The target is the Crinkler effector protein N-terminal domain-containing protein of Rhizophagus irregularis, possibly one domain of it: MLGCFVVGKDKVFIIETDRIKTISQLRNSIKVYKKNVFKTFDANQITLWKVDIPVMKKLKINTDTNIAQNFGAVKLKEDFDTIEEYFGTNPTAKHIHVIVYLLLPDTTVSKSK

The starting binder is an antibody Fv: VH: EVQLLESGGGLVQPGGSLRLTCATSGFTSYNSVLSWVRQAPGKGLEWVSSYSEPNERTYYADSVKGRFTISRDNSKSTLSLHMNSLRAEDSALYFCAKGSNLVILGGAFQSWGQGTLVTVSS VL: DIQMTQSPSTLSASVGDRVTITCRASQSISSYLAWYQQKPGKAPKLLIYTASNLQSGVPSRFSGSGSGTEFTLTISSLQPDDFATYYCQHLSSLPYTFGQGTKVEIK

This is the structural model for those sequences.
């Protein structure tokens, strides 16, 4: 199971990974679990980063925090990559493993005219 | 702590050029949107240009499109506005502002610099 | 483009008064609206984001409400530090236009 934290929120939540395999499936599980937050957003608006930090460190993560520099975060780019490739088979208990950004849609195409 | 410091303003003749610079620190590039906003003397705020760091895209108000160029140099922590073909109506205090493309913040301009004054006068 | 209209343009008030400023959008902007305070010679300061959320460090006497096309900024008990000009801004689509401003003056 993976601890997840949405930037701008205050609670860590758990995603069970026993029935999912890929980063794409992880993204969809997060979207379903947080349906009241994500229900009107596309999957491409949800950006995931790998971390491995104690849950108490959520107090050091705000909207401006450089998580790559401060926590060694790595962006989960490839949807076909497996959860096991990033997190192994036994992720550390009581840690945050996934930082979640919910982003506004790209406005460039709609405004080019 | 987010810090924004503008420089490069001054007096210039119509048709002239200026380069404004904003020194930036204290925030991540993963979700930041950097903007120039201007205010003519005694007037309201006008959005001029934005640079979206996560998608590396530039946006311009119609009034400056083709004349102004926004650019970002992360290695020097600077945002620039190259202003060409300046007109009297471009005279304003120019602010650098930092916002975010995070949905929870709604794009609001969270932090502002002090501004740098541009005067276009013949 | 989406036009933002503020009312009133100028407001005279006394310390302790309840002040309400209205911002109307020419089309729906959902809740993508921010409120700023600006004092003469200073940069704007963010007060409210996403229509109703109070920015960190802003006094709780400030509140925002509304969605769609009509929004209000309320100061529950005006203080001397609150005499300033207030701007709304939509962030629904480009361009990110501002209202024309509301100047709050001492009565």
């Amino acid at each position: 199971m993976l601890g997840c934290f949405v930037v701008g929120k205050d609670k860590v939540f758990i995603i069970e990974t026993d029935r999912i395999k890929t980063i794409s499936q992880l993204r969809n599980s997060i979207k379903v679990y947080k349906k009241n937050v994500f229900k009107t957003f596309d999957a491409n608006q949800i950006t995931l980063w790998k971390v491995d930090i104690p849950v108490m460190k959520k107090l050091k993560i705000n909207t401006d925090t450089n998580i790559a520099q401060n926590f060694g975060a790595v962006k989960l780019k490839e949807d076909f990559d497996t959860i096991e490739e990033y997190f192994g088979t036994n992720p550390t208990a009581k840690h945050i493993h996934v930082i979640v950004y919910l982003l506004l849609p790209d406005t460039t195409v709609s405004k080019s005219k | 702590e987010v810090q924004l410091l503008e420089s490069g303003g001054g007096l210039v003749q119509p048709g002239g050029s200026l380069r404004l610079t904003c020194a930036t620190s204290g925030f991540t590039s993963y979700n930041s949107v950097l903007s120039w906003v201007r205010q003519a003397p005694g007037k309201g705020l006008e959005w001029v240009s934005s640079y979206s760091e996560p998608n590396e895209r530039t946006y311009y108000a119609d009034s400056v499109k083709g004349r102004f160029t926004i650019s970002r140099d992360n290695s020097k922590s600077t945002l620039s506005l190259h202003m060409n073909s300046l007109r009297a109506e471009d005279s304003a205090l120019y602010f650098c502002a930092k916002g975010s493309n995070l949905v929870i913040l709604g794009g609001a301009f969270q932090s502002w610099g002090q501004g740098t004054l541009v005067t276009v006068s013949s | 483009d989406i036009q933002m209209t503020q009312s009133p343009s100028t407001l005279s008030a006394s310390v302790g008064d309840r002040v309400t400023i209205t911002c109307r959008a020419s089309q729906s902007i959902s809740s993508y609206l921010a409120w700023y305070q600006q004092k003469p010679g200073k940069a704007p300061k963010l007060l409210i984001y996403t229509a109703s959320n109070l920015q960190s460090g802003v006094p709780s006497r400030f509140s925002g409400s509304g969605s769609g096309t009509e929004f209000t900024l309320t100061i529950s008990s005006l203080q001397p530090d609150d005499f300033a000009t207030y701007y709304c801004q939509h962030l629904s689509s480009l361009p990110y236009t501002f209202g024309q401003g509301t100047k709050v003056e001492i009565k």

The site combines strand residues T47, W49, Y101 and L102 with loops bearing G8, F41, T63 to N66, and L103 to T108. Binder residues are marked HC (heavy chain) or LC (light chain) and numbered sequentially along each chain; unmarked residues are the target's. All structures and outcomes here are computed, not measured.

The first round changes L to G at HC position 102 and L to V at LC position 94. HC L102, in CDR-H3, rests on T63 and Y101, while LC L94 grazes T107 and K111. The predicted interface is far worse than that of the starting design, which remains the running best. No reliable pose emerges, plausibly because glycine removes nonpolar bulk and loosens the loop.

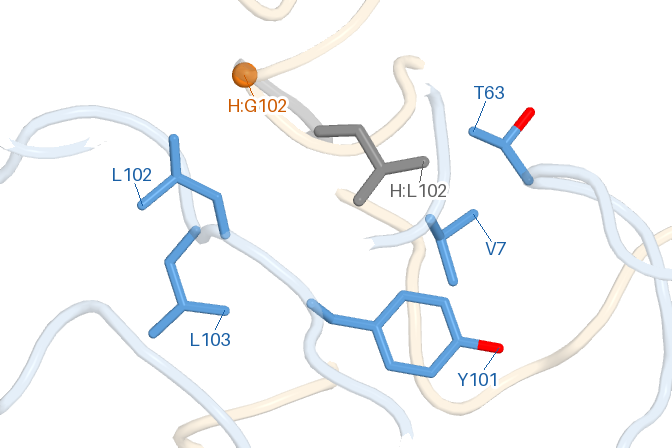
L to G at HC position 102 near T63, Y101 and L103, with the old side chain gray, the new one orange and target residues blue. In every panel, a dashed line is a polar contact in that particular model; some don't hold up in repeat predictions, and the text doesn't count them.

The second round makes three HC edits: G to N at position 26, S to Q at position 100 and L to V at position 105. The old residues, respectively, brush D64, brush L104 and pack against T63. The mutant is predicted to be affinity-neutral and is not kept. HC Q100 meets T63 and hydrogen-bonds to D64, but HC V105 scarcely reaches T63 and CDR-H1 loses contacts with D64, so gains and losses may cancel.

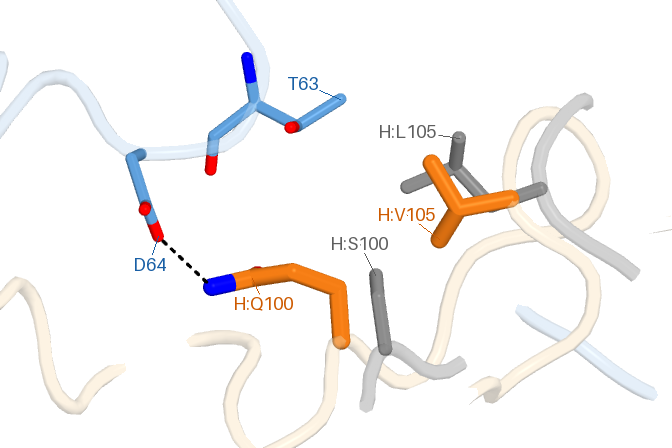
S to Q at HC position 100 and L to V at HC position 105, with T63 and D64.

Next come N to I at HC position 101, L to V at HC position 102 and L to H at HC position 105. The asparagine lies against L103 and pairs backbones with L104; both leucines touch T63. These edits greatly weaken predicted binding and are dropped. There is no dependable pose, though adjacent beta-branched residues could distort the backbone pairing.

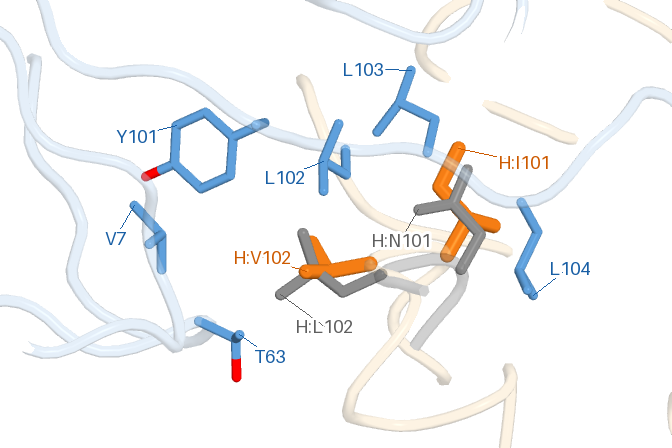
L to V at HC position 102 and N to I at HC position 101, with T63 and Y101 to L104.

The fourth round edits the HC: N to F at position 55, K to L at position 98, L to I at position 102 and G to L at position 106. HC K98 forms a salt bridge with D64 and HC L102 contacts T63 and Y101, while HC N55 skims D106 and HC G106 skims L104. The combination seems highly unfavorable to modelled binding and is discarded. No pose is trustworthy; removing the charge opposite D64 is one possible cause.

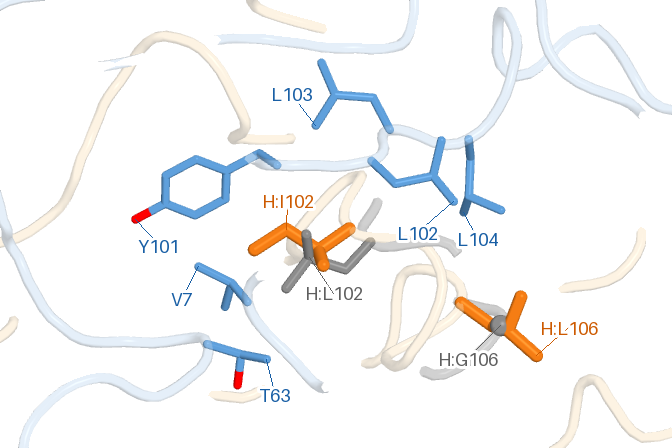
L to I at HC position 102 and G to L at HC position 106, with T63, Y101 and L104.

The fifth round pairs N to H at HC position 55 with L to N at LC position 94. The former sits lightly against D106, the latter against T107 and K111. The predicted interface improves, making this the running best. HC H55 packs on D106, HC P54 reaches L103, and HC Y30 hydrogen-bonds to the I67 backbone. LC N94 remains peripheral, so closer CDR-H2 packing may be responsible.

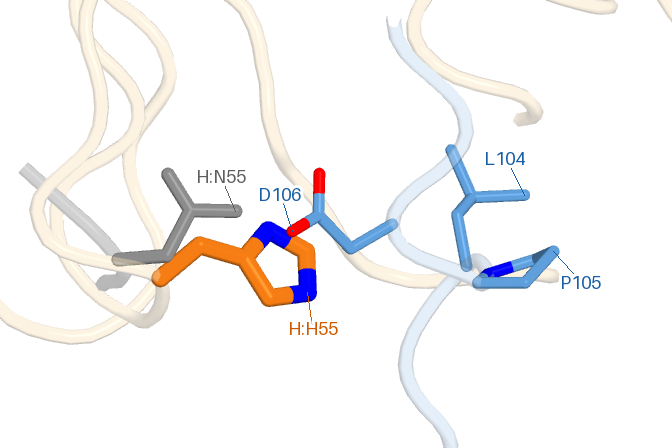
N to H at HC position 55, with L104, P105 and D106.

In CDR-H1, the sixth round changes T to L at HC position 28 and N to T at HC position 31. The threonine touches D64 and shares a backbone hydrogen bond with it, and the asparagine leans on Y101. The mutant is predicted to be affinity-enhancing and becomes the running best. HC L28 settles against W49, I67 and Y101, HC T31 against Y101 and L103, and HC Y30 adds T47 and K75. Better coverage of this largely nonpolar patch is a likely reason.

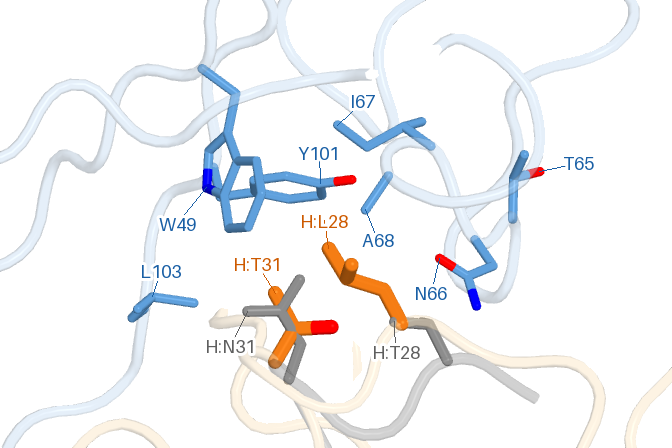
T to L at HC position 28 and N to T at HC position 31, with W49, I67, Y101 and L103.

The seventh round combines Y to F at HC position 30, T to I at HC position 31, Y to K at HC position 59 and N to D at LC position 94. The first two cover the patch around W49, Y101 and L103; the others hydrogen-bond to D106 and T107, respectively. Predicted binding weakens, and the edits are dropped. HC F30 and HC I31 keep the same partners, but both hydrogen bonds vanish, which points to the polar edge as the trouble.

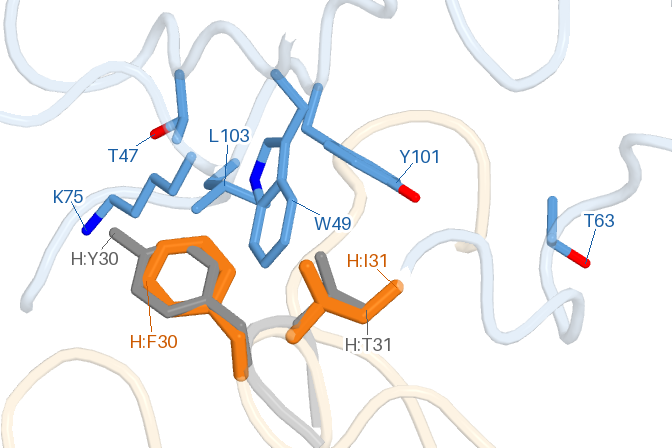
Y to F at HC position 30 and T to I at HC position 31, with W49, K75, Y101 and L103.

The eighth round tries H to N at HC position 55 and V to I at HC position 103. The histidine touches P105 and D106 and hydrogen-bonds to nearby target backbone. The valine nestles among F41, L102, L103 and L104, pairing backbones with L102. The edits appear inconsequential for predicted binding and are not retained. HC N55 only brushes D106, while HC I103 preserves the pairing and most packing, suggesting room for a slightly larger aliphatic residue.

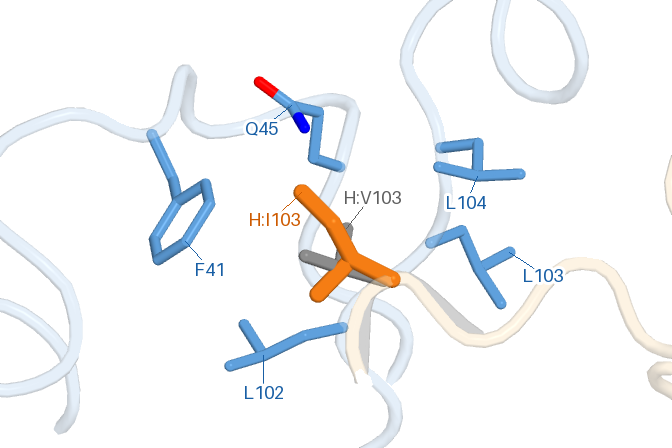
V to I at HC position 103, with F41, L102, L103 and L104.

The ninth round changes L to F at HC position 28, which contacts W49, I67 and Y101, and L to N at HC position 102, which contacts T63 and Y101. The modelled interface is worse, so the running best stands. HC F28 spreads over T65 to A68 as well, but HC N102 loses Y101 and HC Y30 loses L103. The wider aromatic contact may not repay the lost nonpolar packing.

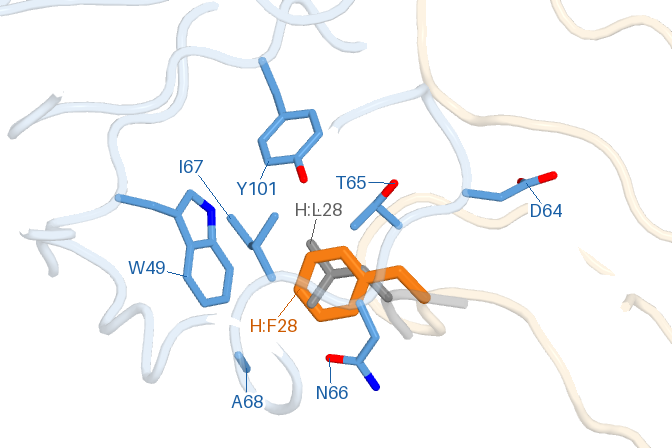
L to F at HC position 28, with W49, D64 to A68 and Y101.

The tenth round alters the HC with P to F at position 54, V to Y at position 103, G to V at position 106 and G to M at position 107. The proline touches L103, the valine lies between F41 and L102 to L104, and both glycines skim L104. The mutant is classed as sharply affinity-reducing in the prediction and is set aside. No convincing pose forms, perhaps because the added bulk crowds CDR-H3.

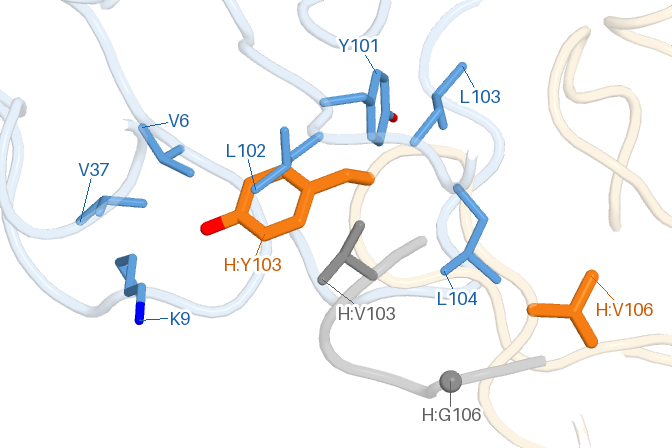
V to Y at HC position 103 and G to V at HC position 106, laid onto the earlier design's pose near L102 to L104.

The eleventh round brings T to V at HC position 31, against Y101 and L103, and Y to W at LC position 32, against L104. Predicted binding is essentially unchanged, and neither edit is kept. Both replacements hold the same partners, so neither original hydroxyl appears essential.

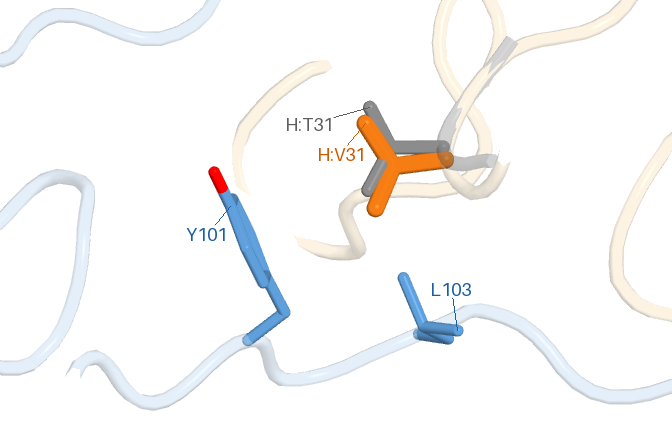
T to V at HC position 31, with Y101 and L103.

The twelfth round introduces P to S at HC position 54, Q to R at HC position 110 and N to L at LC position 94. The proline rests on L103, the glutamine grazes T63 and D64, and the asparagine hydrogen-bonds to T107. The set seems favorable to predicted binding and becomes the running best. HC R110 forms a salt bridge with D64, and HC Y30 gains a hydrogen bond to K75. HC S54 and LC L94 make only glancing contacts, so charge pairing is a plausible, though unisolated, cause.

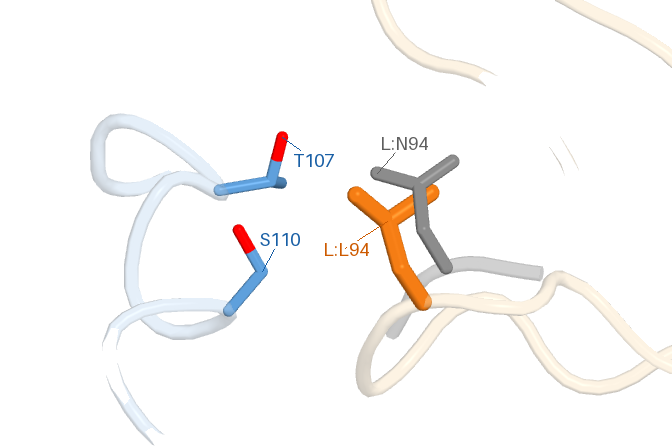
N to L at LC position 94, with T107 and S110.

The thirteenth round changes S to G at HC position 54, L to F at HC position 102 and G to W at HC position 107. The leucine packs against T63 and Y101; the serine skims L103 and the glycine L104. The predicted interface is much worse, and the edits are abandoned. Without a credible pose the cause is uncertain, but two new aromatic side chains may overfill CDR-H3.

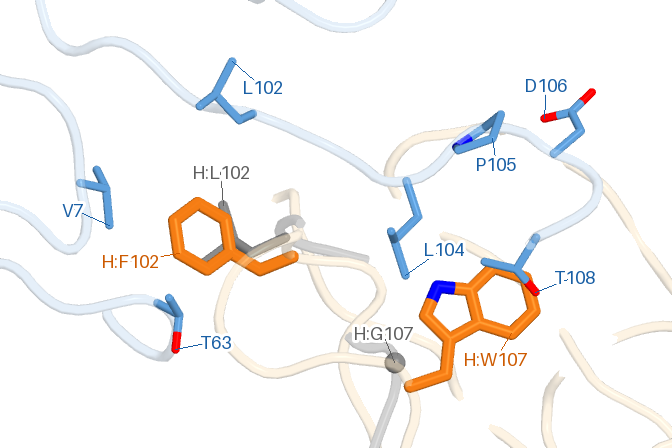
L to F at HC position 102 and G to W at HC position 107, with T63, L102 and L104.

The fourteenth round takes L to G at HC position 102, V to L at HC position 103 and L to F at LC position 94. The old residues meet, in order, T63 and Y101; F41 and L102 to L104; and, faintly, T107 and S110. The mutant is predicted to be strongly affinity-reducing and is not kept. HC L103 retains the valine's contacts, but HC G102 gives up its packing and LC F94 finds no stable partner. As in the first round, the missing CDR-H3 leucine is the leading suspect.

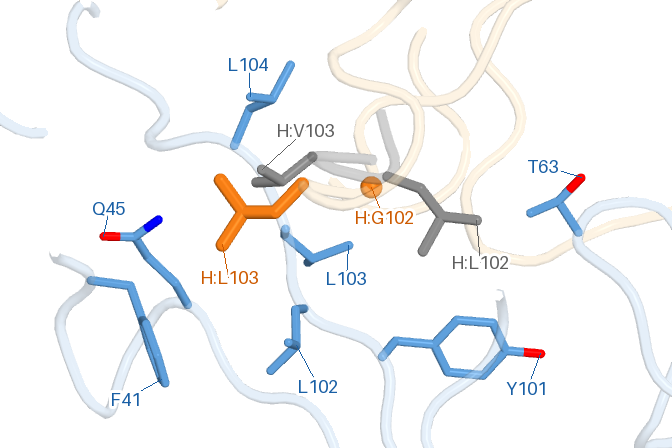
V to L at HC position 103 and L to G at HC position 102, with F41, T63 and Y101 to L104.

The fifteenth round joins T to N at HC position 31, S to I at HC position 52, H to N at HC position 55 and L to G at LC position 91. The threonine touches Y101 and L103, the histidine D106, and the other two nothing consistently. Predicted binding improves, giving a new running best. HC N31 and HC S29 hydrogen-bond to the T63 backbone, and HC N55 to D106, while HC I52 brushes D106 and LC G91 brushes L104. Both asparagines were present at the start, so their value may depend on the surrounding edits.

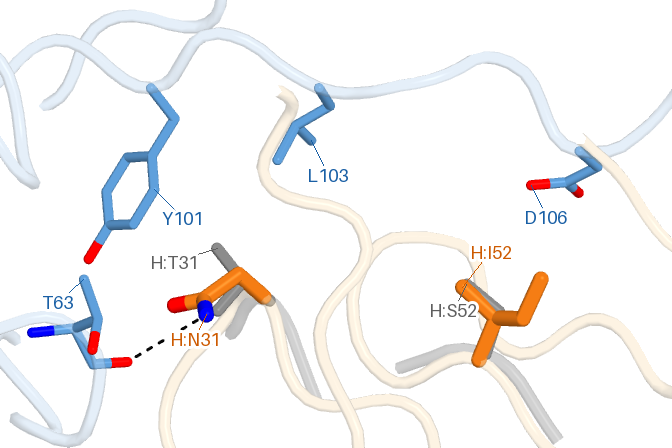
T to N at HC position 31 and S to I at HC position 52, with T63, Y101, L103 and D106.

The sixteenth round tests N to G at HC position 31, which bonds to the T63 backbone and touches Y101, and I to Y at HC position 104, which lies on G8. The pair appears unfavorable to modelled binding and is dropped. HC Y104 still meets G8, but HC G31 loses its hydrogen bond, as does HC Y30 with K75. A loosened CDR-H1 could explain the decline.

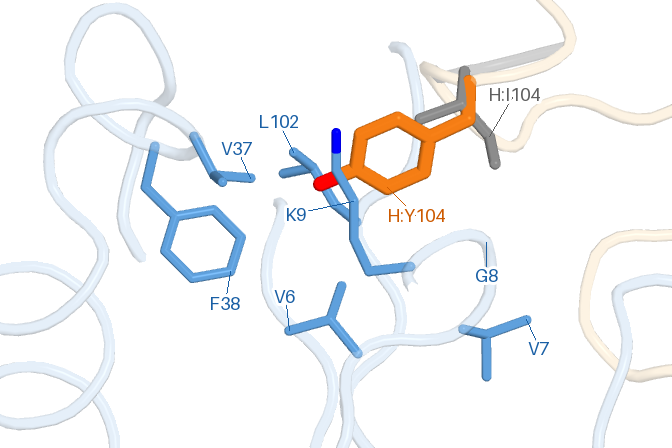
I to Y at HC position 104, with V7, G8, K9 and F38.

The seventeenth round changes S to H at HC position 29 and V to W at HC position 103. The serine bonds to the T63 backbone and touches D64; the valine sits against F41 and L102 to L104. The predicted interface is far worse, and the running best stays. The pose shifts, with HC H29 losing steady contact, although HC W103 keeps the backbone pairing. Either larger ring may displace the binder.

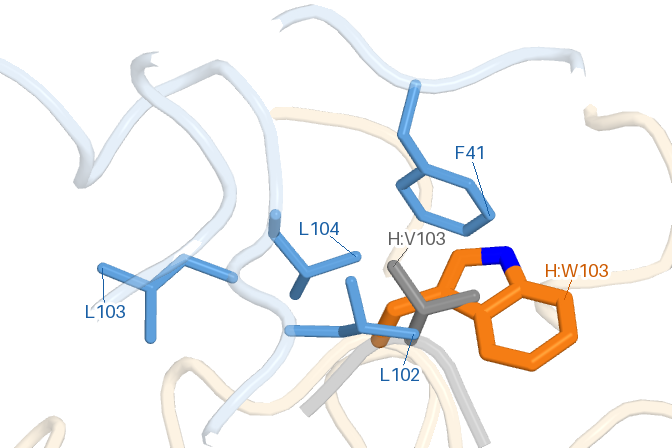
V to W at HC position 103, with F41, L102, L103 and L104.

The overall best comes from the fifteenth round, with a confidently modelled interface and far better predicted binding than the start. Its net changes are HC L28, HC I52, HC S54, HC R110 and LC G91: VH: EVQLLESGGGLVQPGGSLRLTCATSGFLSYNSVLSWVRQAPGKGLEWVSSYIESNERTYYADSVKGRFTISRDNSKSTLSLHMNSLRAEDSALYFCAKGSNLVILGGAFRSWGQGTLVTVSS VL: DIQMTQSPSTLSASVGDRVTITCRASQSISSYLAWYQQKPGKAPKLLIYTASNLQSGVPSRFSGSGSGTEFTLTISSLQPDDFATYYCQHGSSLPYTFGQGTKVEIK

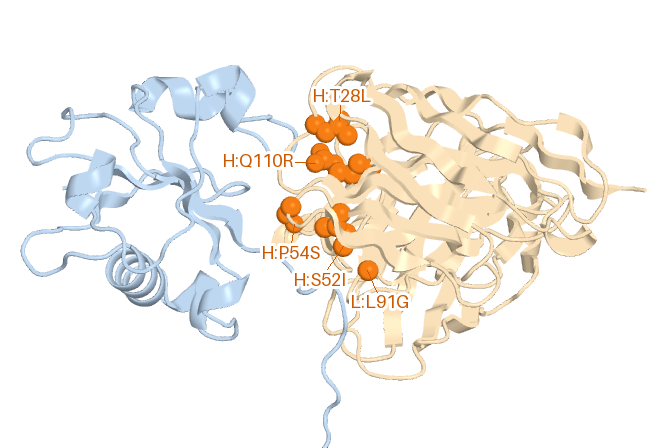
The whole final complex, with the target pale blue, the binder pale orange and side chains that differ from the start as orange spheres.

The predictions favor a CDR-H3 that pairs backbones with L102 and L104 through HC V103 and HC N101, with a compact aliphatic side chain at HC position 103 facing F41. They favor leucine at HC position 102 beside T63: every variant replacing it fares worse, though always with other edits present. CDR-H1 does best with HC L28 near N66, aromatic HC Y30 over W49 and K75, and small polar residues at HC positions 29 and 31 bonding to the T63 backbone.

The acidic residues appear to want complementary partners: HC K98 for D64, with HC R110 nearby bonding to T63 in the final model, and hydrogen-bond donors HC N55 and HC Y59 for D106. The predictions argue against stripping these polar contacts, placing large aromatics at HC positions 102 and 103, or adding bulk at HC G106 and HC G107.